A histidine stands out in the binding site of the target, a nucleotidyltransferase from Eubacteriales. It belongs to a largely helical surface that mixes aliphatic side chains with asparagines and charges of both signs.

Target sequence: MKKFENFCRAAENLEDIYKYKEPYDNVVLTGLVGLYEICFEQSWKAIEEVLYENGIKEAATGSPRSIIKLAYSVALIKDQEVWLEALVSRNNVAHAYNYAIAMDIVKKTKEKHVDMFGELREEMKENWI

Starting minibinder, 82 residues: SVLKDFLRMLLDKYDLENLTQDEIDAIMDMMDEFFDENYGQLTEKEFEEFIELQYLFVKVYASDDKEKEGKKFKAKIEEVLS

The two are predicted to dock like this:
Amino acid sequence: MKKFENFCRAAENLEDIYKYKEPYDNVVLTGLVGLYEICFEQSWKAIEEVLYENGIKEAATGSPRSIIKLAYSVALIKDQEVWLEALVSRNNVAHAYNYAIAMDIVKKTKEKHVDMFGELREEMKENWI
Amino acid sequence: SVLKDFLRMLLDKYDLENLTQDEIDAIMDMMDEFFDENYGQLTEKEFEEFIELQYLFVKVYASDDKEKEGKKFKAKIEEVLS
């Protein structure tokens, strides 16, 4: 599945976030926010692909929020709250020229979202593909 | 302010402690739309207040105890409006 493979590559790239230390220079901070945005975008597109290929045709179209709701309802994801927090962070990427917003995104990514993406990858591999 | 007008509208239109799922979905959409349309008009303080409200409303969306989380969301709105 092409979207799943794109997501896995994006998730692997995002793990580089742990190789950098605070205080971040502006280019590093911007790059880390970018890696998060890419990974989130690929994750919900991979969810859409995996659900559709498993006969859940409602996944053929939808917003990131609708796809998260659907994934939770069929137990592809286990923690709807963390995924909806991740969607707020993704929407706030447009405002990451604000240092506090960029840092909030990076902090939540390190604390929650890398693990969230890893759990999704393992669930997809083990039970859906 | 545009933020206070939006928050007053939410308080006026909805019983935030007793929301239906359809109302929760609508409020999520309205908050996303408000932010997209107005972020350039918010002060730094208002921007931070709105971001906190977004995360509080995620808890309303995701929680089994929507009344409890709705009370927290409402209380933060009332704090911003005070």

All structures and outcomes here are computed, so each verdict reflects a predicted interface rather than a measured affinity.

The starting binder meets the target through helices 2 and 3. Helix 2 presents aspartates to target R65 and K69, and aromatic rings to target H95. Helix 3 runs from target I101 past V88 to E81 and L84. Each mutant is built on and compared with the reference, the best design so far. Of the residues named below, those numbered up to 62 are the binder's and those from 65 onward are the target's.

## Mutant 1

With D25S, K59Y and Y61Q, computed binding goes down sharply. In the reference, D25 and K59 form salt bridges with target K69 and E81, respectively, while Y61 rests against K69, Q80 and L84. Removing those charges and the ring together may be responsible, but the mutant cannot be placed reliably.

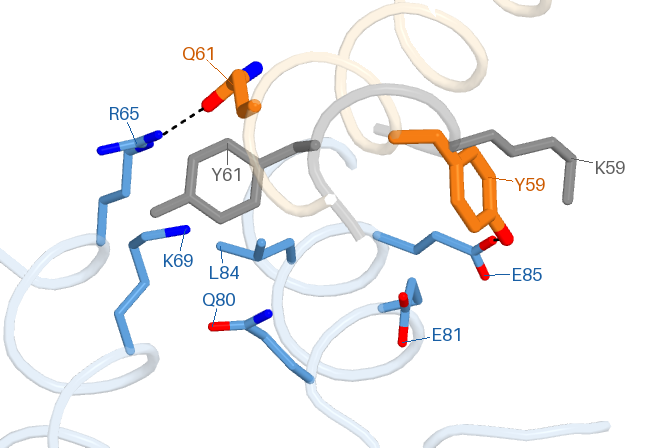
Y61Q and K59Y, with old side chains gray and new ones orange, beside target R65, K69, Q80, E81, L84 and E85 in blue. These views use one predicted model apiece and draw its polar contacts as dashes; the discussion ignores those that don't recur across predictions.

## Mutant 2

I51N, V58Y and Y61D lower computed binding. These helix 3 mutations replace side chains that lie against target I101, E81 and L84, among others. The new binding geometry is uncertain, so the loss cannot be traced to any one of them.

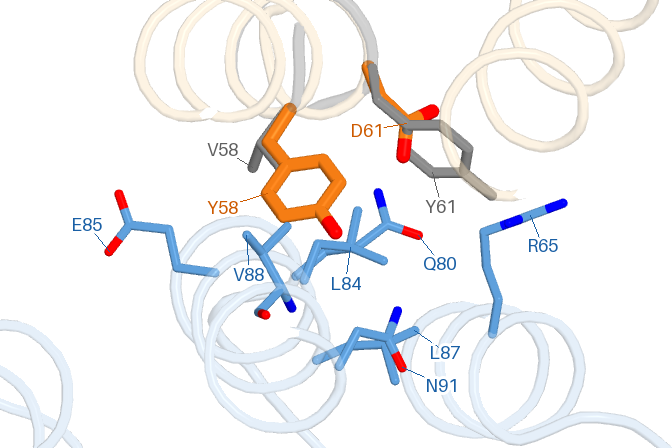
V58Y and Y61D, laid onto the reference pose, near target R65, L84 and V88.

## Mutant 3

D25E, D29Y and F35I leave computed binding about level. On helix 2, Y29 gives up the salt bridge to target R65, but the longer E25 reaches both R65 and K69, which may compensate. I35 only grazes target H95, where the phenylalanine had packed. The mutations are not kept.

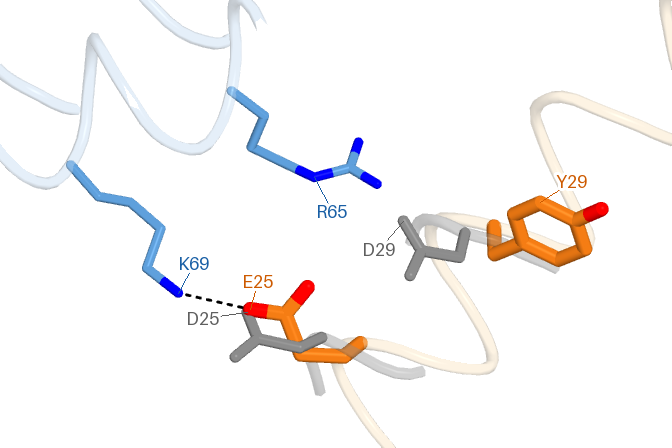
D25E and D29Y with target R65 and K69.

## Mutant 4

Computed binding is essentially unchanged by Y39F. This helix 2 ring sits against target H95 with or without its hydroxyl, suggesting that the group adds little here. The starting design remains the reference.

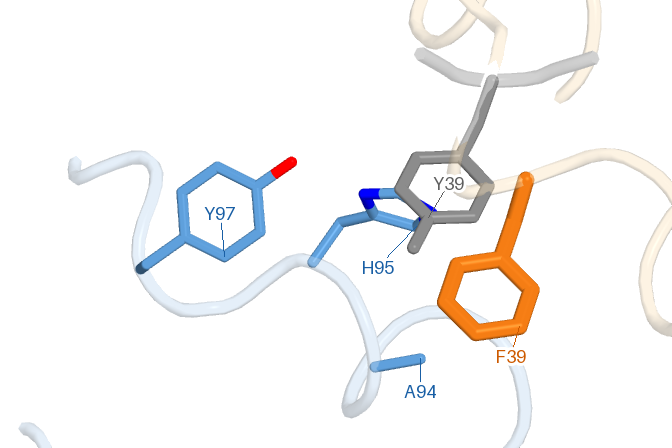
Y39F beside target A94, H95 and Y97.

## Mutant 5

V58L alone sends computed binding far down. The helix 3 valine nestles against target E81 and L84, and the leucine version has no dependable placement. Both side chains are hydrophobic, so size or branching is the likelier problem.

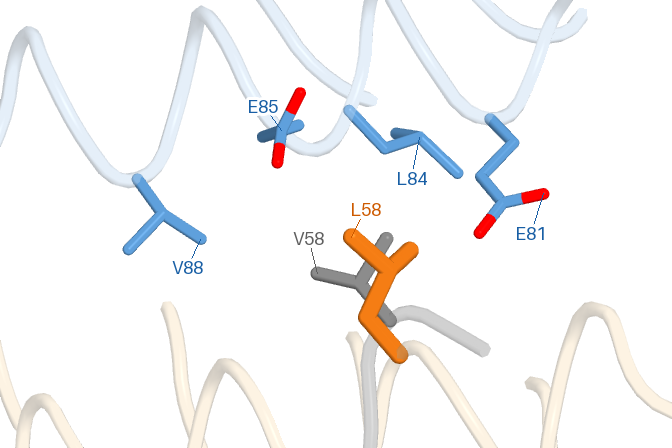
V58L among target E81, L84, E85 and V88.

## Mutant 6

After F47Q, Y55L and A62Y, computed binding drops steeply. Reference F47 lies against target H95 and I101, Y55 hydrogen-bonds to S89 and D104, and A62 touches E81. Lost interactions or added bulk at 62 could matter, but the modelled complex is too uncertain to tell.

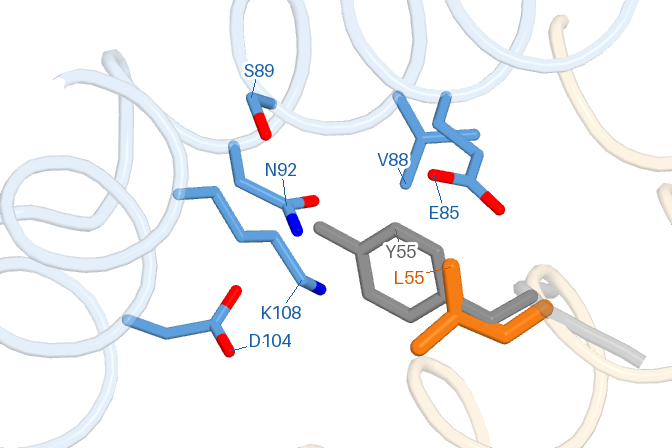
Y55L with target E85, V88, S89, D104 and K108.

## Mutant 7

Q54L, Y61T and A62Y bring computed binding down by a wide margin. The original residues cover target V88, L84 and E81 along helix 3. The mutant removes an amide and in effect shifts a ring along by one position, but yields no trustworthy arrangement to explain the loss.

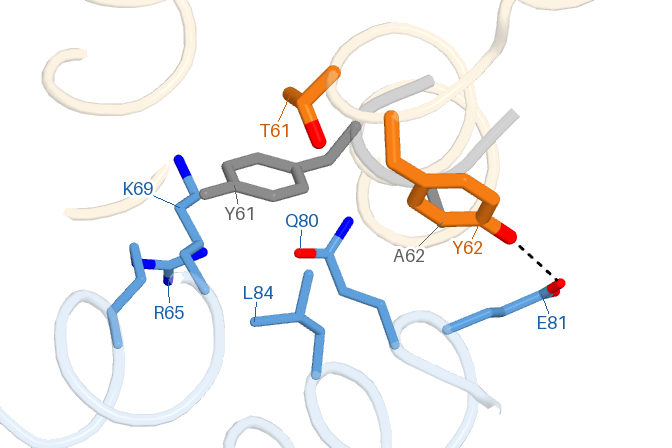
A62Y and Y61T near target K69, Q80, E81 and L84.

## Mutant 8

Combining D29I, V58K and Y61F greatly reduces computed binding. Isoleucine cannot reproduce the salt bridge from D29 to target R65, and lysine puts a long, charged chain where valine met L84. Either could be costly, although the mutant's contacts remain unresolved.

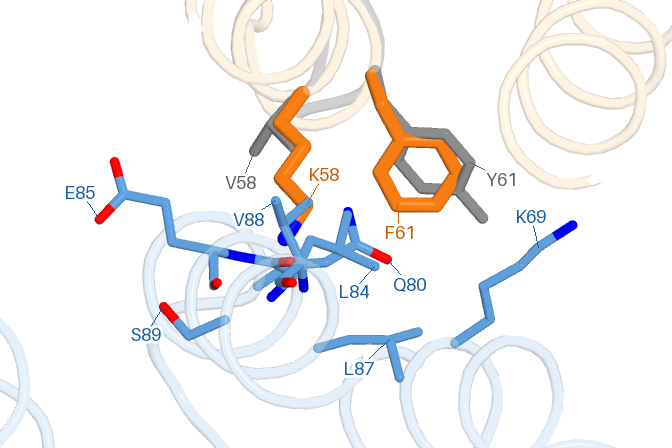
V58K and Y61F, laid onto the reference pose, near target K69, Q80, L84 and V88.

## Mutant 9

With D25Y, F47Q and K59W, computed binding falls heavily. Aromatic rings replace the charged partners of target K69 and E81, while a polar amide replaces the ring against I101. This plausibly spoils the chemical match, though no reliable pose confirms it.

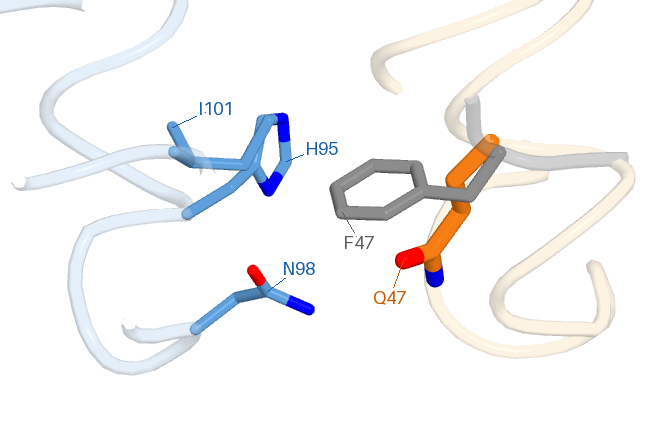
F47Q, laid onto the reference pose, beside target H95, N98 and I101.

## Mutant 10

M28A, Y39F and Y61D raise computed binding sharply, and this mutant becomes the reference. D61 forms salt bridges with target R65 and K69 while still touching L84, a good match for this basic patch. The small A28 largely withdraws from R65, perhaps making room for the new pairing, and the D25–K69 and D29–R65 bridges disappear.

Further along helix 2, F39 now reaches target Y97, N98 and I101 as well as H95, and F35 gains I101. D32 and D36 acquire hydrogen bonds to N91 and H95, respectively. Y39F alone is neutral and Y61D also appears in the poorer mutant 2, so the credit goes to the combination.

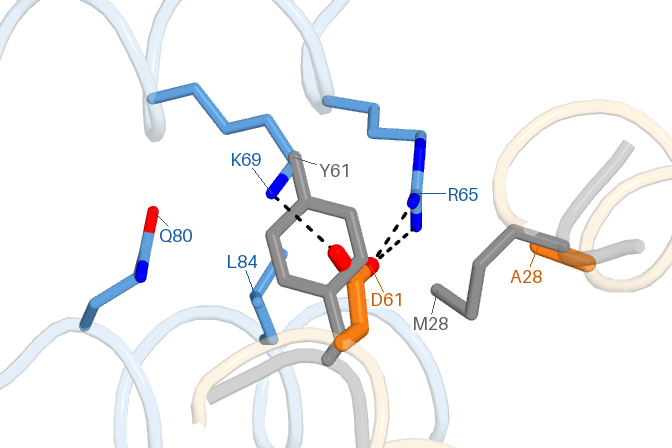
Y61D and M28A with target R65, K69, Q80 and L84.

## Mutant 11

D25Y, F35Y and Y55R take computed binding far below the new reference. R55 pairs with target D104 but sits near the like-charged K108 and abandons the tyrosine's packing. Y25 trades a salt bridge with R65 for packing, Y35 loses I101, and the D36–H95 hydrogen bond breaks. Poorer charge matching may contribute.

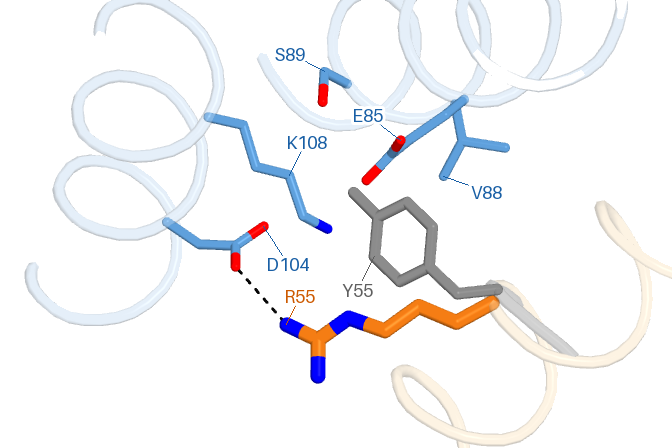
Y55R among target E85, V88, S89, D104 and K108.

## Mutant 12

Under D36E, I51V and Q54F, computed binding goes down substantially. The longer E36 loses the hydrogen bond to target H95, and F54 stays against V88 but cannot bond to N92. Position 51 makes little contact before or after, so the lost polar interactions seem the likelier cause.

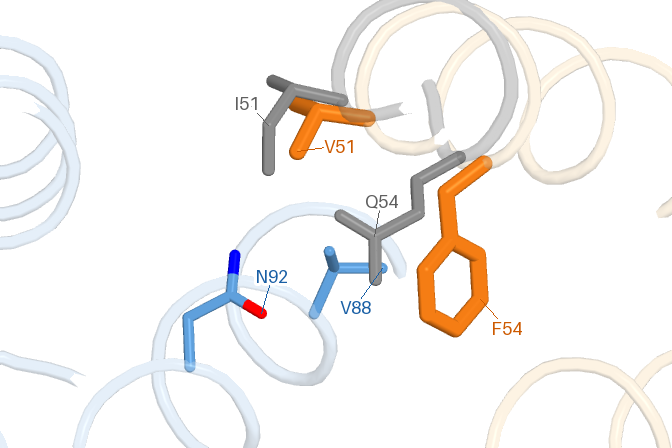
Q54F and I51V with target V88 and N92.

## Mutant 13

F39Q, F47V and Q54I reduce computed binding. Q39 keeps target H95 and hydrogen-bonds to Y97, but lets go of N98 and I101. The short V47 scarcely reaches I101, and I54 lacks the bond to N92. Thinner packing around I101 probably adds to that polar loss.

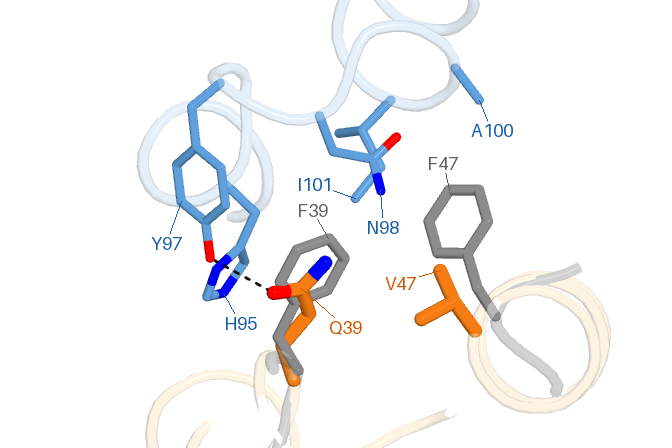
F39Q and F47V near target H95, Y97, N98, A100 and I101.

## Mutant 14

With I24V, Q54L and K59H, computed binding goes down. Position 24 remains marginal to the interface. L54 retains contact with target V88 without the N92 hydrogen bond, and H59 offers E81 a hydrogen bond in place of a salt bridge. The D32–N91 bond also disappears, consistent with a depleted polar network.

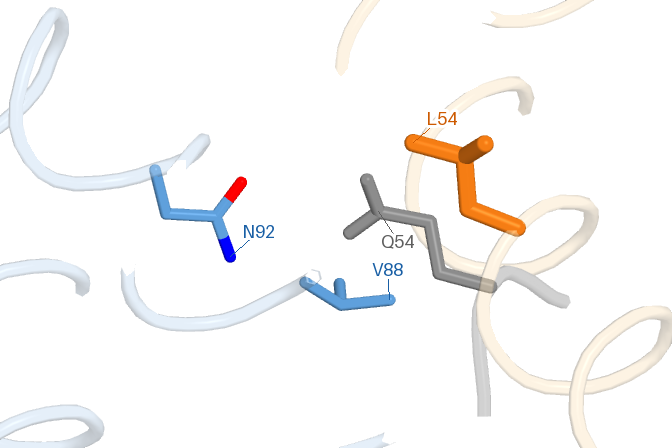
Q54L beside target V88 and N92.

## Mutant 15

V58Y by itself causes a large fall in computed binding. Valine fits against target E81, L84 and E85, whereas tyrosine keeps L84 and shifts toward V88. Together with V58L, this suggests a space suited to a compact side chain.

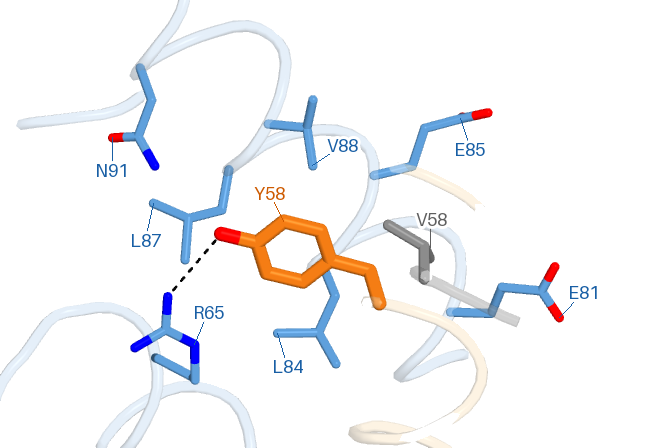
V58Y among target E81, L84, E85 and V88.

## Mutant 16

I24W, F35I and K59T push computed binding far down. W24 only brushes target R65, as isoleucine did. I35 loses most of the packing against N92, H95 and I101, and the short, neutral T59 cannot form the E81 salt bridge. Since mutant 3 tolerates F35I, that bridge or the accompanying loss of the D36–H95 bond may matter more.

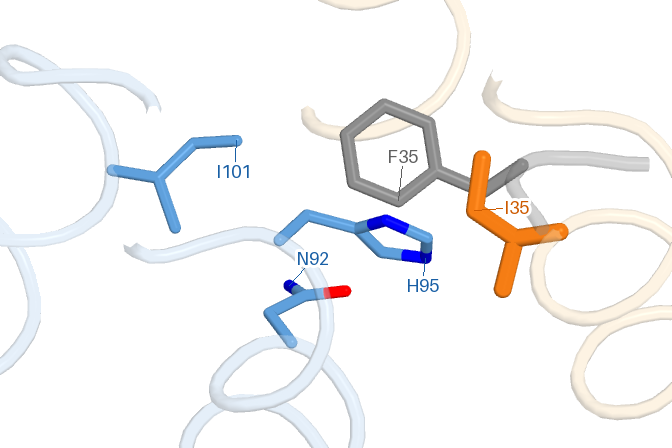
F35I with target N92, H95 and I101.

## Mutant 17

D32Q alone drives computed binding up by a large margin and is carried forward. The helix 2 aspartate hydrogen-bonds to target N91, while glutamine lies along N91 and bonds to N92. Its extra reach and neutral amide, which can both donate and accept hydrogen bonds, appear to suit these asparagines.

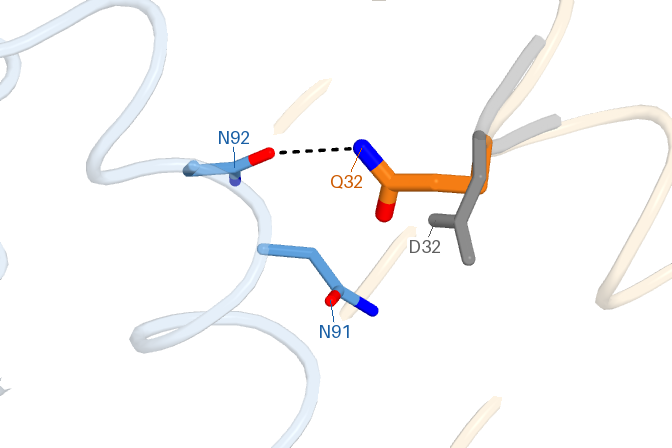
D32Q beside target N91 and N92.

## Mutant 18

After F35N, V58F and A62N, computed binding is much lower. N35 exchanges ring packing for hydrogen bonds to target N92 and H95, F58 leaves E81 and E85 for R65, L87 and V88, and N62 bonds to the K69 backbone. Meanwhile Q32 loses N91 and N92, and D36 loses its bond to H95. Added bulk on helix 3 may be shifting the binder.

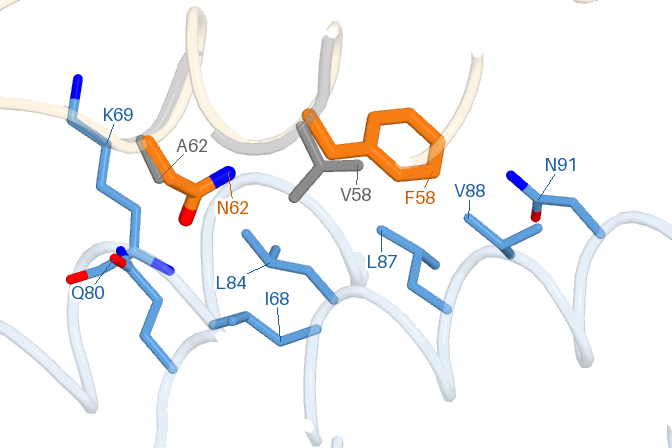
V58F and A62N, with the old binder laid onto the new pose, near target K69, Q80, L84, L87 and V88.

## Mutant 19

With F35L, F47I and Y55D, computed binding goes up, and all three are kept. L35 and I47 cover less of the target than the rings did but retain H95 and I101, respectively. D55 exchanges the tyrosine's packing and hydrogen bonds for a salt bridge with K108, despite lying near the acidic E85 and D104. Elsewhere, E44 gains a hydrogen bond to N98 and I51 meets D104. These gains may outweigh the repulsion, though no mutation is isolated.

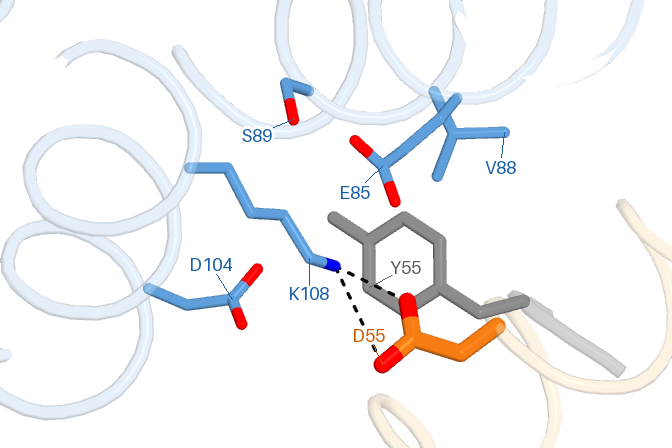
Y55D among target E85, V88, S89, D104 and K108.

## The resulting design

Mutant 19 is the best overall, with computed binding far above the start and a confidently predicted interface. It carries M28A, D32Q, F35L, Y39F, F47I, Y55D and Y61D.

Final sequence: SVLKDFLRMLLDKYDLENLTQDEIDAIADMMQEFLDENFGQLTEKEIEEFIELQDLFVKVDASDDKEKEGKKFKAKIEEVLS

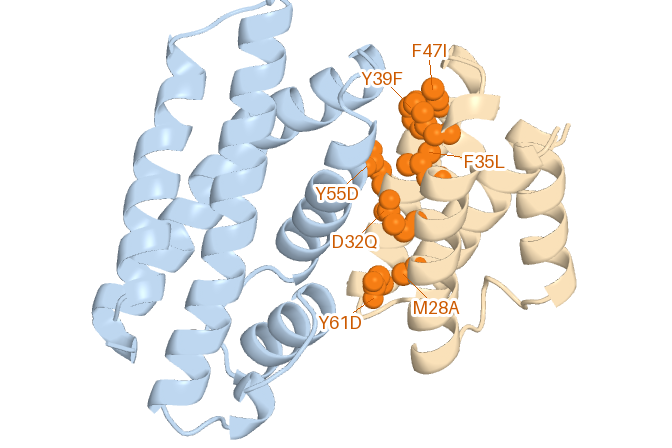
The final complex, with the target pale blue, the binder pale orange and side chains that differ from the start as orange spheres.

## What the predictions favor

The clearest preferences come from single mutations: glutamine over aspartate at binder position 32, facing target N91 and N92, and a compact valine at 58, against E81, L84 and E85.

The remaining evidence comes from combinations. The predictions favor acids at 61 and 25 for the target's R65 and K69 patch, alongside a small residue at 28, and lysine at 59 for E81. They also favor keeping the hydrogen bonds from Q54 to N92 and from D36 to H95. Around target H95 and I101, they favor hydrophobic side chains: phenylalanine at 39, with leucine sufficient at 35 and isoleucine at 47. Position 55 accepts an aspartate facing K108.

The main thing to avoid is a larger side chain at 58. Hydrophobic replacements at 54, loss of the lysine at 59, arginine at 55 and larger residues at 62 also accompany lower computed binding, though always alongside other mutations.